Client: The target is a DUF4843 domain-containing protein from Weeksellaceae, possibly just one domain of it: MKNMLKYLMFFAAFFSIFSCVEDDGLPNPDYDKGSYLNFAKTEGTAGVLAGTNHFDYVIDYETIAAVSGSHDVKLVFDAANSTAVEGVDFQIVNATDNLASGENTGKFTVRVLESGMSPVAKVAKFKLQSATIPNSSFKQEFALSMSLVCNASTFVGTFDVNNGLFGAWSGQTIVQGTDPNTLILKDYIEVGYDIKLTYDPNSGNVTFTPQQTGYLHPSYGMISMKMAVNGAASKVDFCARKLTLNVNYYVSAGSFGDKVDTLTGS

The starting binder is this nanobody: ELQLVESGGGLVQAGGSLTVSCAASGFDFGDYLMHWSRQAPGKERELVATIFADGTTSYADTVKGRFTISRDNAKNTLYLQMNSLKPEDTAMYYCARREGGPRSKYYWGQGTQVTVSG

The predicted pose of the binder on its target:
Amino acid sequence: MKNMLKYLMFFAAFFSIFSCVEDDGLPNPDYDKGSYLNFAKTEGTAGVLAGTNHFDYVIDYETIAAVSGSHDVKLVFDAANSTAVEGVDFQIVNATDNLASGENTGKFTVRVLESGMSPVAKVAKFKLQSATIPNSSFKQEFALSMSLVCNASTFVGTFDVNNGLFGAWSGQTIVQGTDPNTLILKDYIEVGYDIKLTYDPNSGNVTFTPQQTGYLHPSYGMISMKMAVNGAASKVDFCARKLTLNVNYYVSAGSFGDKVDTLTGS
Amino acid sequence: ELQLVESGGGLVQAGGSLTVSCAASGFDFGDYLMHWSRQAPGKERELVATIFADGTTSYADTVKGRFTISRDNAKNTLYLQMNSLKPEDTAMYYCARREGGPRSKYYWGQGTQVTVSG
Repeated sequence: MKNMLKYLMFFAAFFSIFSCVEDDGLPNPDYDKGSYLNFAKTEGTAGVLAGTNHFDYVIDYETIAAVSGSHDVKLVFDAANSTAVEGVDFQIVNATDNLASGENTGKFTVRVLESGMSPVAKVAKFKLQSATIPNSSFKQEFALSMSLVCNASTFVGTFDVNNGLFGAWSGQTIVQGTDPNTLILKDYIEVGYDIKLTYDPNSGNVTFTPQQTGYLHPSYGMISMKMAVNGAASKVDFCARKLTLNVNYYVSAGSFGDKVDTLTGS
Repeated sequence: ELQLVESGGGLVQAGGSLTVSCAASGFDFGDYLMHWSRQAPGKERELVATIFADGTTSYADTVKGRFTISRDNAKNTLYLQMNSLKPEDTAMYYCARREGGPRSKYYWGQGTQVTVSG
């Protein structure tokens, strides 16, 4: 009696996986009792690069053993436990996947939509369902974290400028520099005089060394620019495509003072 | 359409004073660096005075202490007050706006003549 109860307890604990799947005792003719369904991972991250409209994320699933016969597996969105909204933030490209005889892996594609994204992540949770393959007791939920990705590659292009000394203009070109974490203001003040900026990708803080603007003042000579003497930080916002420079314009004989230049993506 | 119209030039005695004006239209005047340039007969055009977008002013050495550049952004008008005038100040005086972008250029008006005699 004690040995039978011990086997029942181990059998119950081992088959607690089956308690997550409704078994009505009338198996589908295609029912595969030897295989158990789970996700390959329990979470993933989908970043949509700004300007690309969408990102297709592949969710892998598996069975413990290769299946016999052909089986349909469904990806089911768990709206109640999600912050993402189906149809607004993402689409399920294929809600049903067919697992062929002798296979034990399959996949679903979730299309994450740029139009629903911000730098603040949203989470979509999914479950697996099959009429013919029971669920295992582990990896039964997949959490997809989705957000907008903005970086130097999505930032560069054409900007409108409000320069604290020289005034306003449009058509300002910003490109990536060849050195890591750098941006180049092409012909910023004068043709032939680029301005090189260094940014911290985590904080968005911007620094730069003293550089010539190319503007030759008739009495004072070359106007140069350096970081503001007051210590105010320059910032880049890659998603907003905004660059704020706290800058000191100076000549060999003195300074025009600290100024603020604002560059806004157009 | 962008316009710069100079006025107020004329004949003045050496040691005298004169103010020239530039009426600006077709752009947001207060957002731009403005300057006065001059060109004497047979000479290249030279920068005389600059007023930056923030109101900071600067002058060529030949006019420092004698000339004052100013602007009235409410009236879209640039001024050059010229004192202690010399015969060497005789020139056509041009108002100019700096063009921004990948190539910095100046846009200027037709000019106003200043002639200093004696």

Where do they meet?

Consultant: The target offers hydrophobic and aromatic side chains, including L165, F166, Y215, H217 and F256, along with charged K259 and a loop spanning D187 to V191. The binder's CDR2 covers much of the hydrophobic surface, while CDR3 reaches that loop. Numbering is sequential along each chain, with no antibody scheme. All structures and binding changes here are computational predictions, not experimental observations.

Client: In CDR3, S104 hydrogen-bonds to the backbone of target I189. What does S104Y do?

Consultant: Predicted binding is reduced, and the variant has no reliable placement on the target. Tyrosine may be too bulky beside this loop.

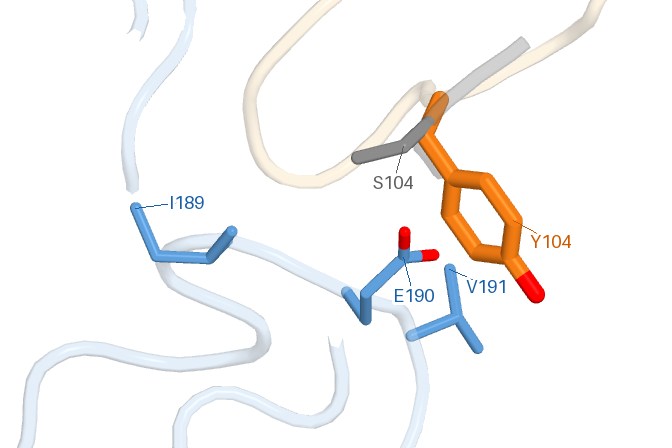
S104Y with target I189, E190 and V191, showing the old side chain in gray, the new in orange and target residues in blue. Only one of the repeated predictions is pictured each time, with dashes for its possible hydrogen bonds; the description keeps to bonds found in a majority of the models.

Client: What about S104H, replacing that same serine bonded to target I189?

Consultant: It ranks about level with the start, so serine stays. Histidine lies against target D187, I189, E190 and V191 and hydrogen-bonds to the backbone from I189 to V191. It seems to fill serine's polar role, but the added contacts bring no net gain.

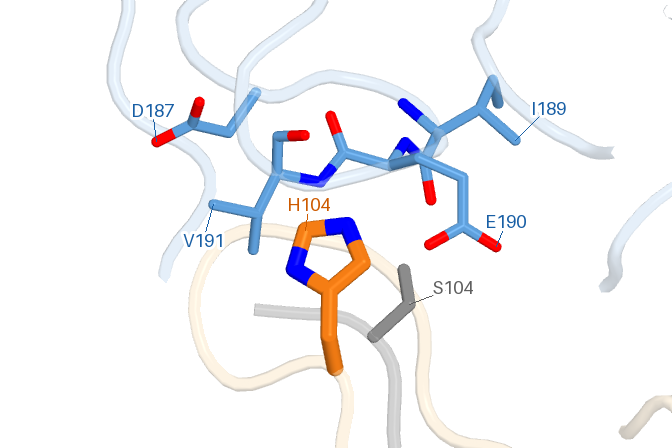
S104H with target D187, I189, E190 and V191.

Client: R98 in CDR3 rests against target I189, bonds to its backbone and forms a salt bridge with E190. How does R98L fare?

Consultant: It ranks lower than the start, with no dependable bound arrangement. Leucine's side chain can supply neither the hydrogen bond nor the charge, which probably explains the loss.

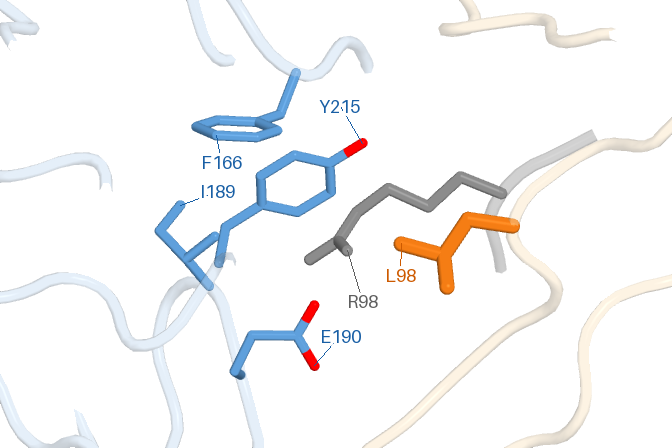
R98L overlaid on the earlier design's pose, with target F166, I189, E190 and Y215.

Client: S58 in CDR2 touches target H217 and hydrogen-bonds to it. What happens with S58A?

Consultant: Predicted affinity rises sharply, making this the best design so far, and S58A is carried forward. Alanine nestles against target H217 and Y220, while binder F52 gains contact with target Y215. A small nonpolar group may suit these rings better than a hydroxyl, which must shed water to be buried.

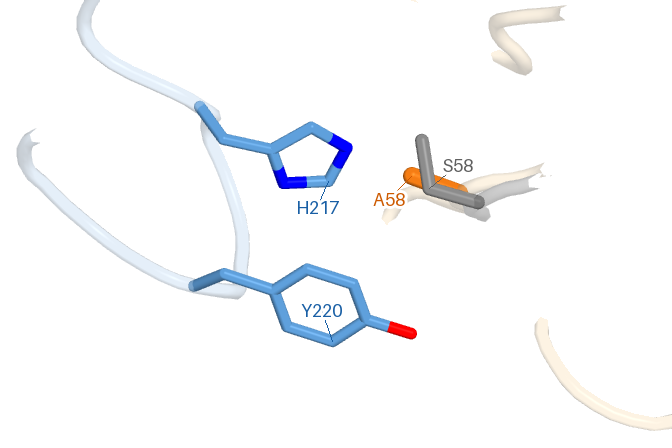
S58A with target H217 and Y220.

Client: Nearby in CDR2, T56 leans on target F256. And T56S?

Consultant: Predicted binding is essentially unchanged from the S58A design, so threonine stays. Serine only grazes target L165 and F256. Binder D61 loses its hydrogen bonds to target S219, and binder R98 its packing against target I189, suggesting that those contacts are dispensable.

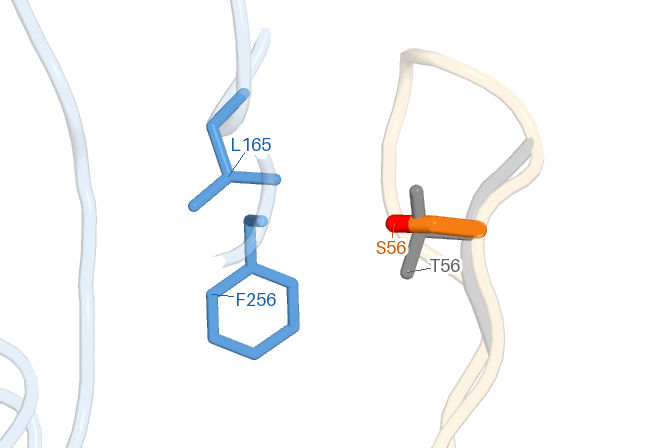
T56S with target L165 and F256.

Client: R103 in CDR3 has no consistent contact with the target. What comes of R103G?

Consultant: The substitution is predicted to be tolerated, without a gain, and is not kept. Glycine brushes target V191, and binder S104 stops packing against target E190. The arginine apparently contributes little.

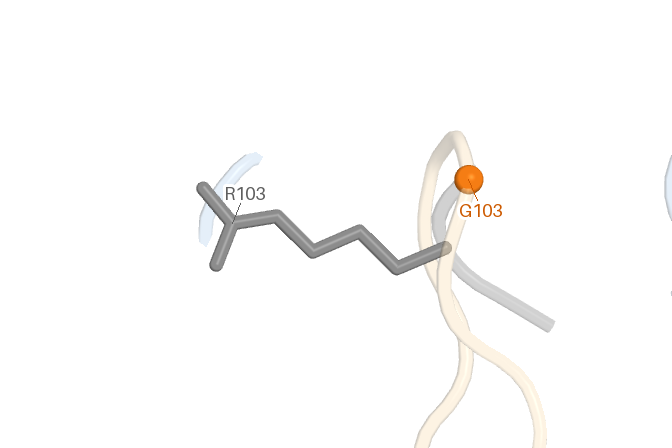
R103G, with no target residue close enough to draw.

Client: T50 in CDR2 makes only glancing contact with target Y215. How does T50Y compare?

Consultant: It ranks far below the best design so far, and its position on the target is uncertain. A light contact need not mean spare room, and the large ring may crowd the interface.

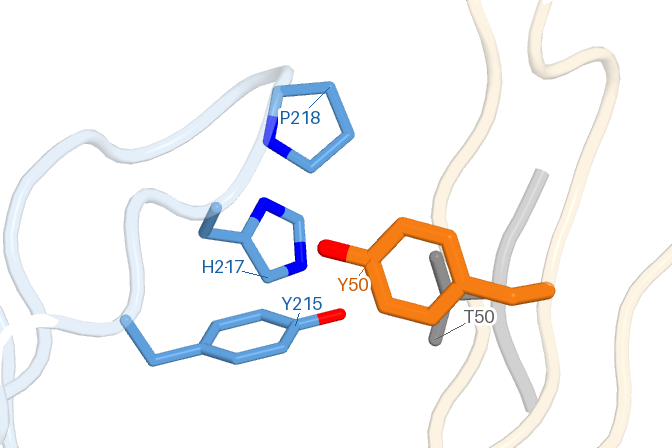
T50Y with target Y215, H217 and P218.

Client: In the S58A design, binder S104 bonds to the backbone of target I189 and V191 and sits against E190 and V191. What does S104V do?

Consultant: It is computed to be unfavorable. Valine touches target E190 without those hydrogen bonds, and binder F52 loses contact with target F256. The loop's backbone seems to prefer a polar partner.

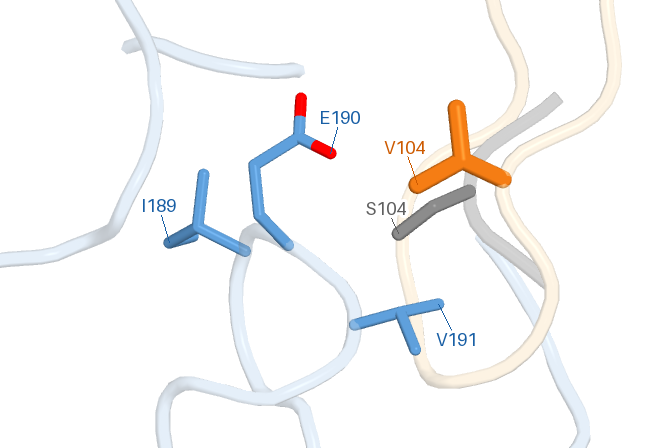
S104V with target I189, E190 and V191.

Client: And T56I, at the CDR2 threonine resting on target F256?

Consultant: Predicted affinity falls. Isoleucine still meets target F256, so the contacts do not explain the drop. Since serine is tolerated, a small or polar side chain may fit better here.

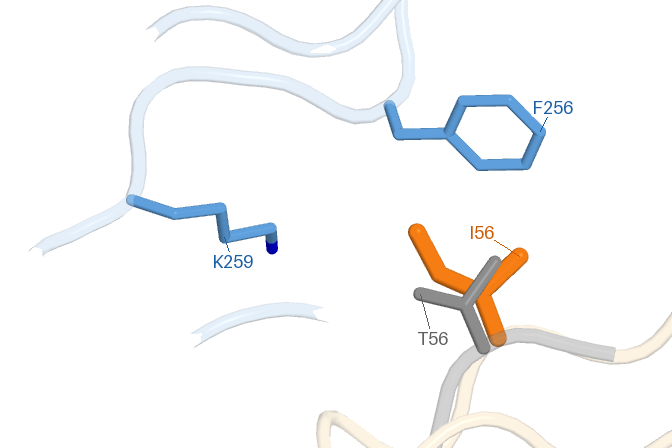
T56I with target F256 and K259.

Client: D54 in CDR2 lies against target K259 and forms a salt bridge with it. What is predicted for D54T?

Consultant: Predicted binding is greatly reduced, and no trustworthy complex emerges. Neutral threonine cannot balance the lysine's positive charge, so the missing salt bridge is the likely cause.

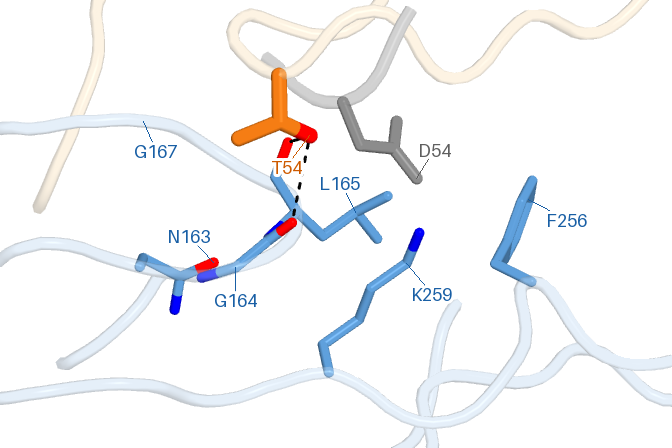
D54T with target N163, G164, L165, G167, F256 and K259.

Client: F52 in CDR2 sits among target L165, F166, Y215, I223 and F256. How does F52I do?

Consultant: The variant ranks far lower and cannot be placed with confidence. Isoleucine is hydrophobic too, but its branched shape probably cannot fill the space as a flat ring does.

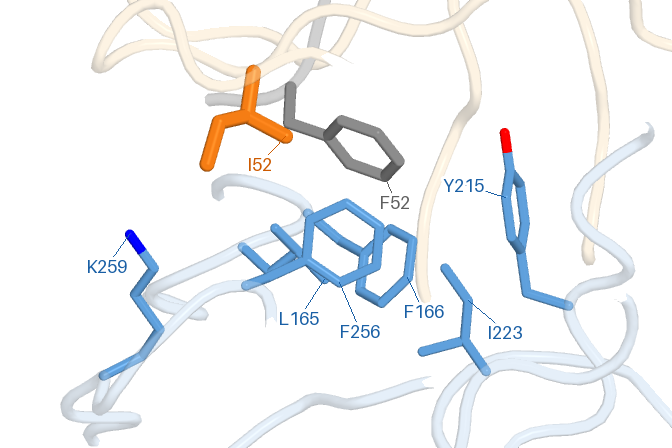
F52I with target L165, F166, Y215, I223, F256 and K259.

Client: What about F52R, replacing the phenylalanine in that same hydrophobic cluster?

Consultant: It is predicted to be severely damaging, leaving the binding geometry unresolved. Burying a charge among largely nonpolar side chains is likely to be costly.

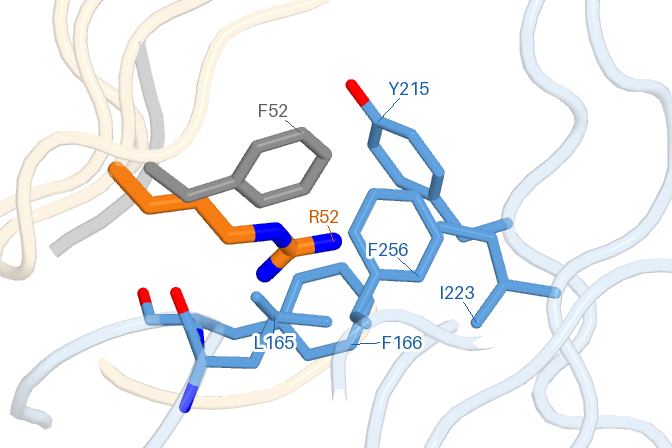
F52R overlaid on the earlier design's pose, with target L165, F166, Y215, I223 and F256.

Client: And F52Y, which adds a hydroxyl to the ring touching that cluster?

Consultant: Predicted affinity falls steeply, again without a reliable bound structure. The hydroxyl may lack room or a hydrogen-bond partner. Together, these substitutions suggest that both phenylalanine's shape and its nonpolar character matter.

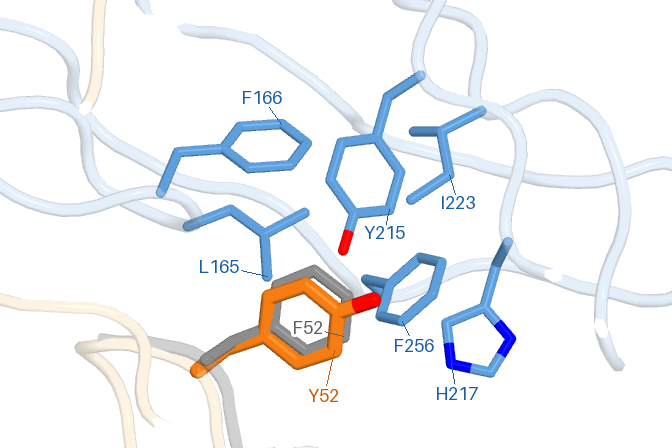
F52Y with target L165, F166, Y215, H217, I223 and F256.

Client: S104G removes the CDR3 side chain at the position bonded to target I189 and V191. What follows?

Consultant: It ranks lower than the best design so far. Glycine scarcely reaches target V191, and binder F52 loses contact with target F256. Small size alone seems insufficient without a hydrogen-bonding group.

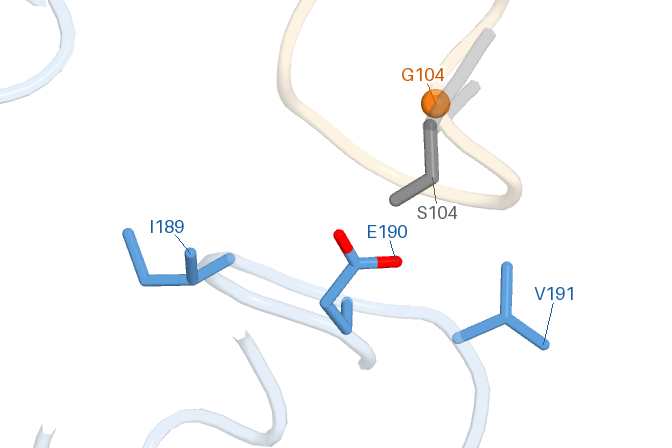
S104G with target I189, E190 and V191.

Client: How about S104I, replacing the same serine against the target's I189 to V191 stretch?

Consultant: That is computed to be unfavorable. Isoleucine makes no lasting contact with the target, plausibly because its hydrocarbon side chain has nothing to offer the loop's polar backbone.

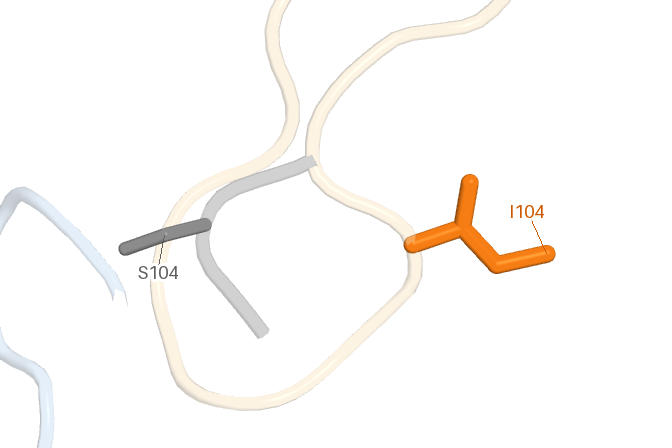
S104I with the old binder overlaid on the new pose and no target residue close enough to draw.

Client: F29 in CDR1 makes no stable contact with the target. What does F29V do?

Consultant: Predicted binding is improved, and F29V is kept alongside S58A. Valine has no stable target contact either, but the interface shifts. Binder Y32 now meets target A168, binder F52 meets target H217, and binder A58 meets target P218. Binder F52 and T56 lose contact with target F256, and binder D61 loses its backbone hydrogen bond to target S219. The effect is probably indirect, perhaps through how the binder's loops settle.

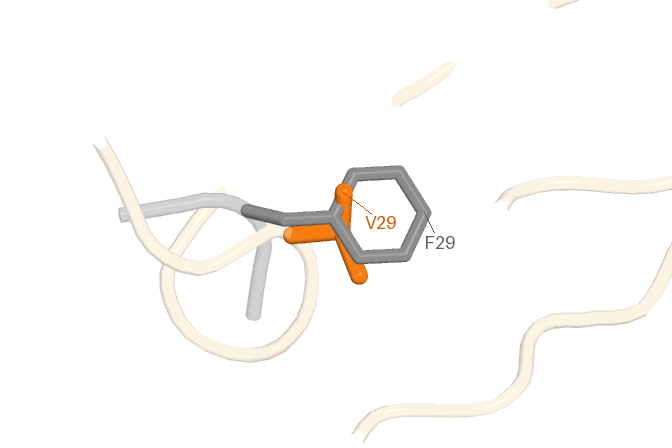
F29V, with no target residue close enough to draw.

Client: Which design is best overall?

Consultant: The one carrying S58A and F29V, which ranks far higher than the start and has a confidently predicted interface: ELQLVESGGGLVQAGGSLTVSCAASGFDVGDYLMHWSRQAPGKERELVATIFADGTTAYADTVKGRFTISRDNAKNTLYLQMNSLKPEDTAMYYCARREGGPRSKYYWGQGTQVTVSG

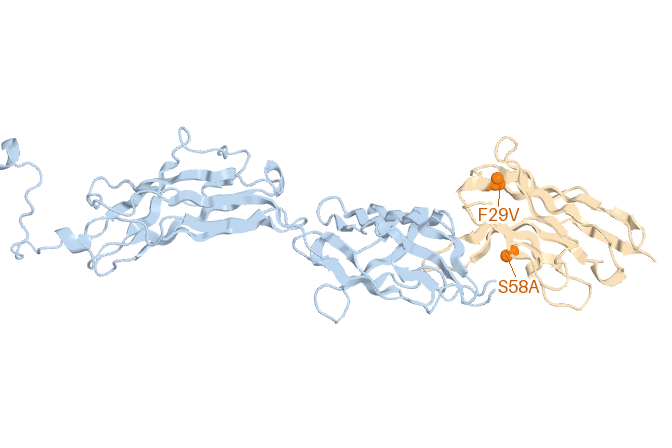
The whole final complex, with the target pale blue, the binder pale orange and side chains that differ from the start as orange spheres.

Client: What does this target want from a binder?

Consultant: The predictions favor an interface built around CDR2: phenylalanine at binder position 52 against target L165, F166, Y215 and H217, aspartate at 54 paired with target K259, and a small nonpolar alanine at 58 against target H217 and P218. Binder D31 and A53 add backbone hydrogen bonds to target A168 and L165, respectively, though no variant probes them.

In CDR3, they favor arginine at 98, bonded to the backbone of target I189, and a modestly sized hydrogen-bonding residue at 104, serine or histidine. In the final design, that serine bonds to target E190. Away from direct contact, valine is preferred to phenylalanine at binder position 29.

On the binder, the predictions argue against tyrosine at 50, isoleucine at 56, removing the charge at 54 or 98, and tyrosine, glycine or branched hydrophobic residues at 104. At 52, they disfavor even a change as small as one added hydroxyl.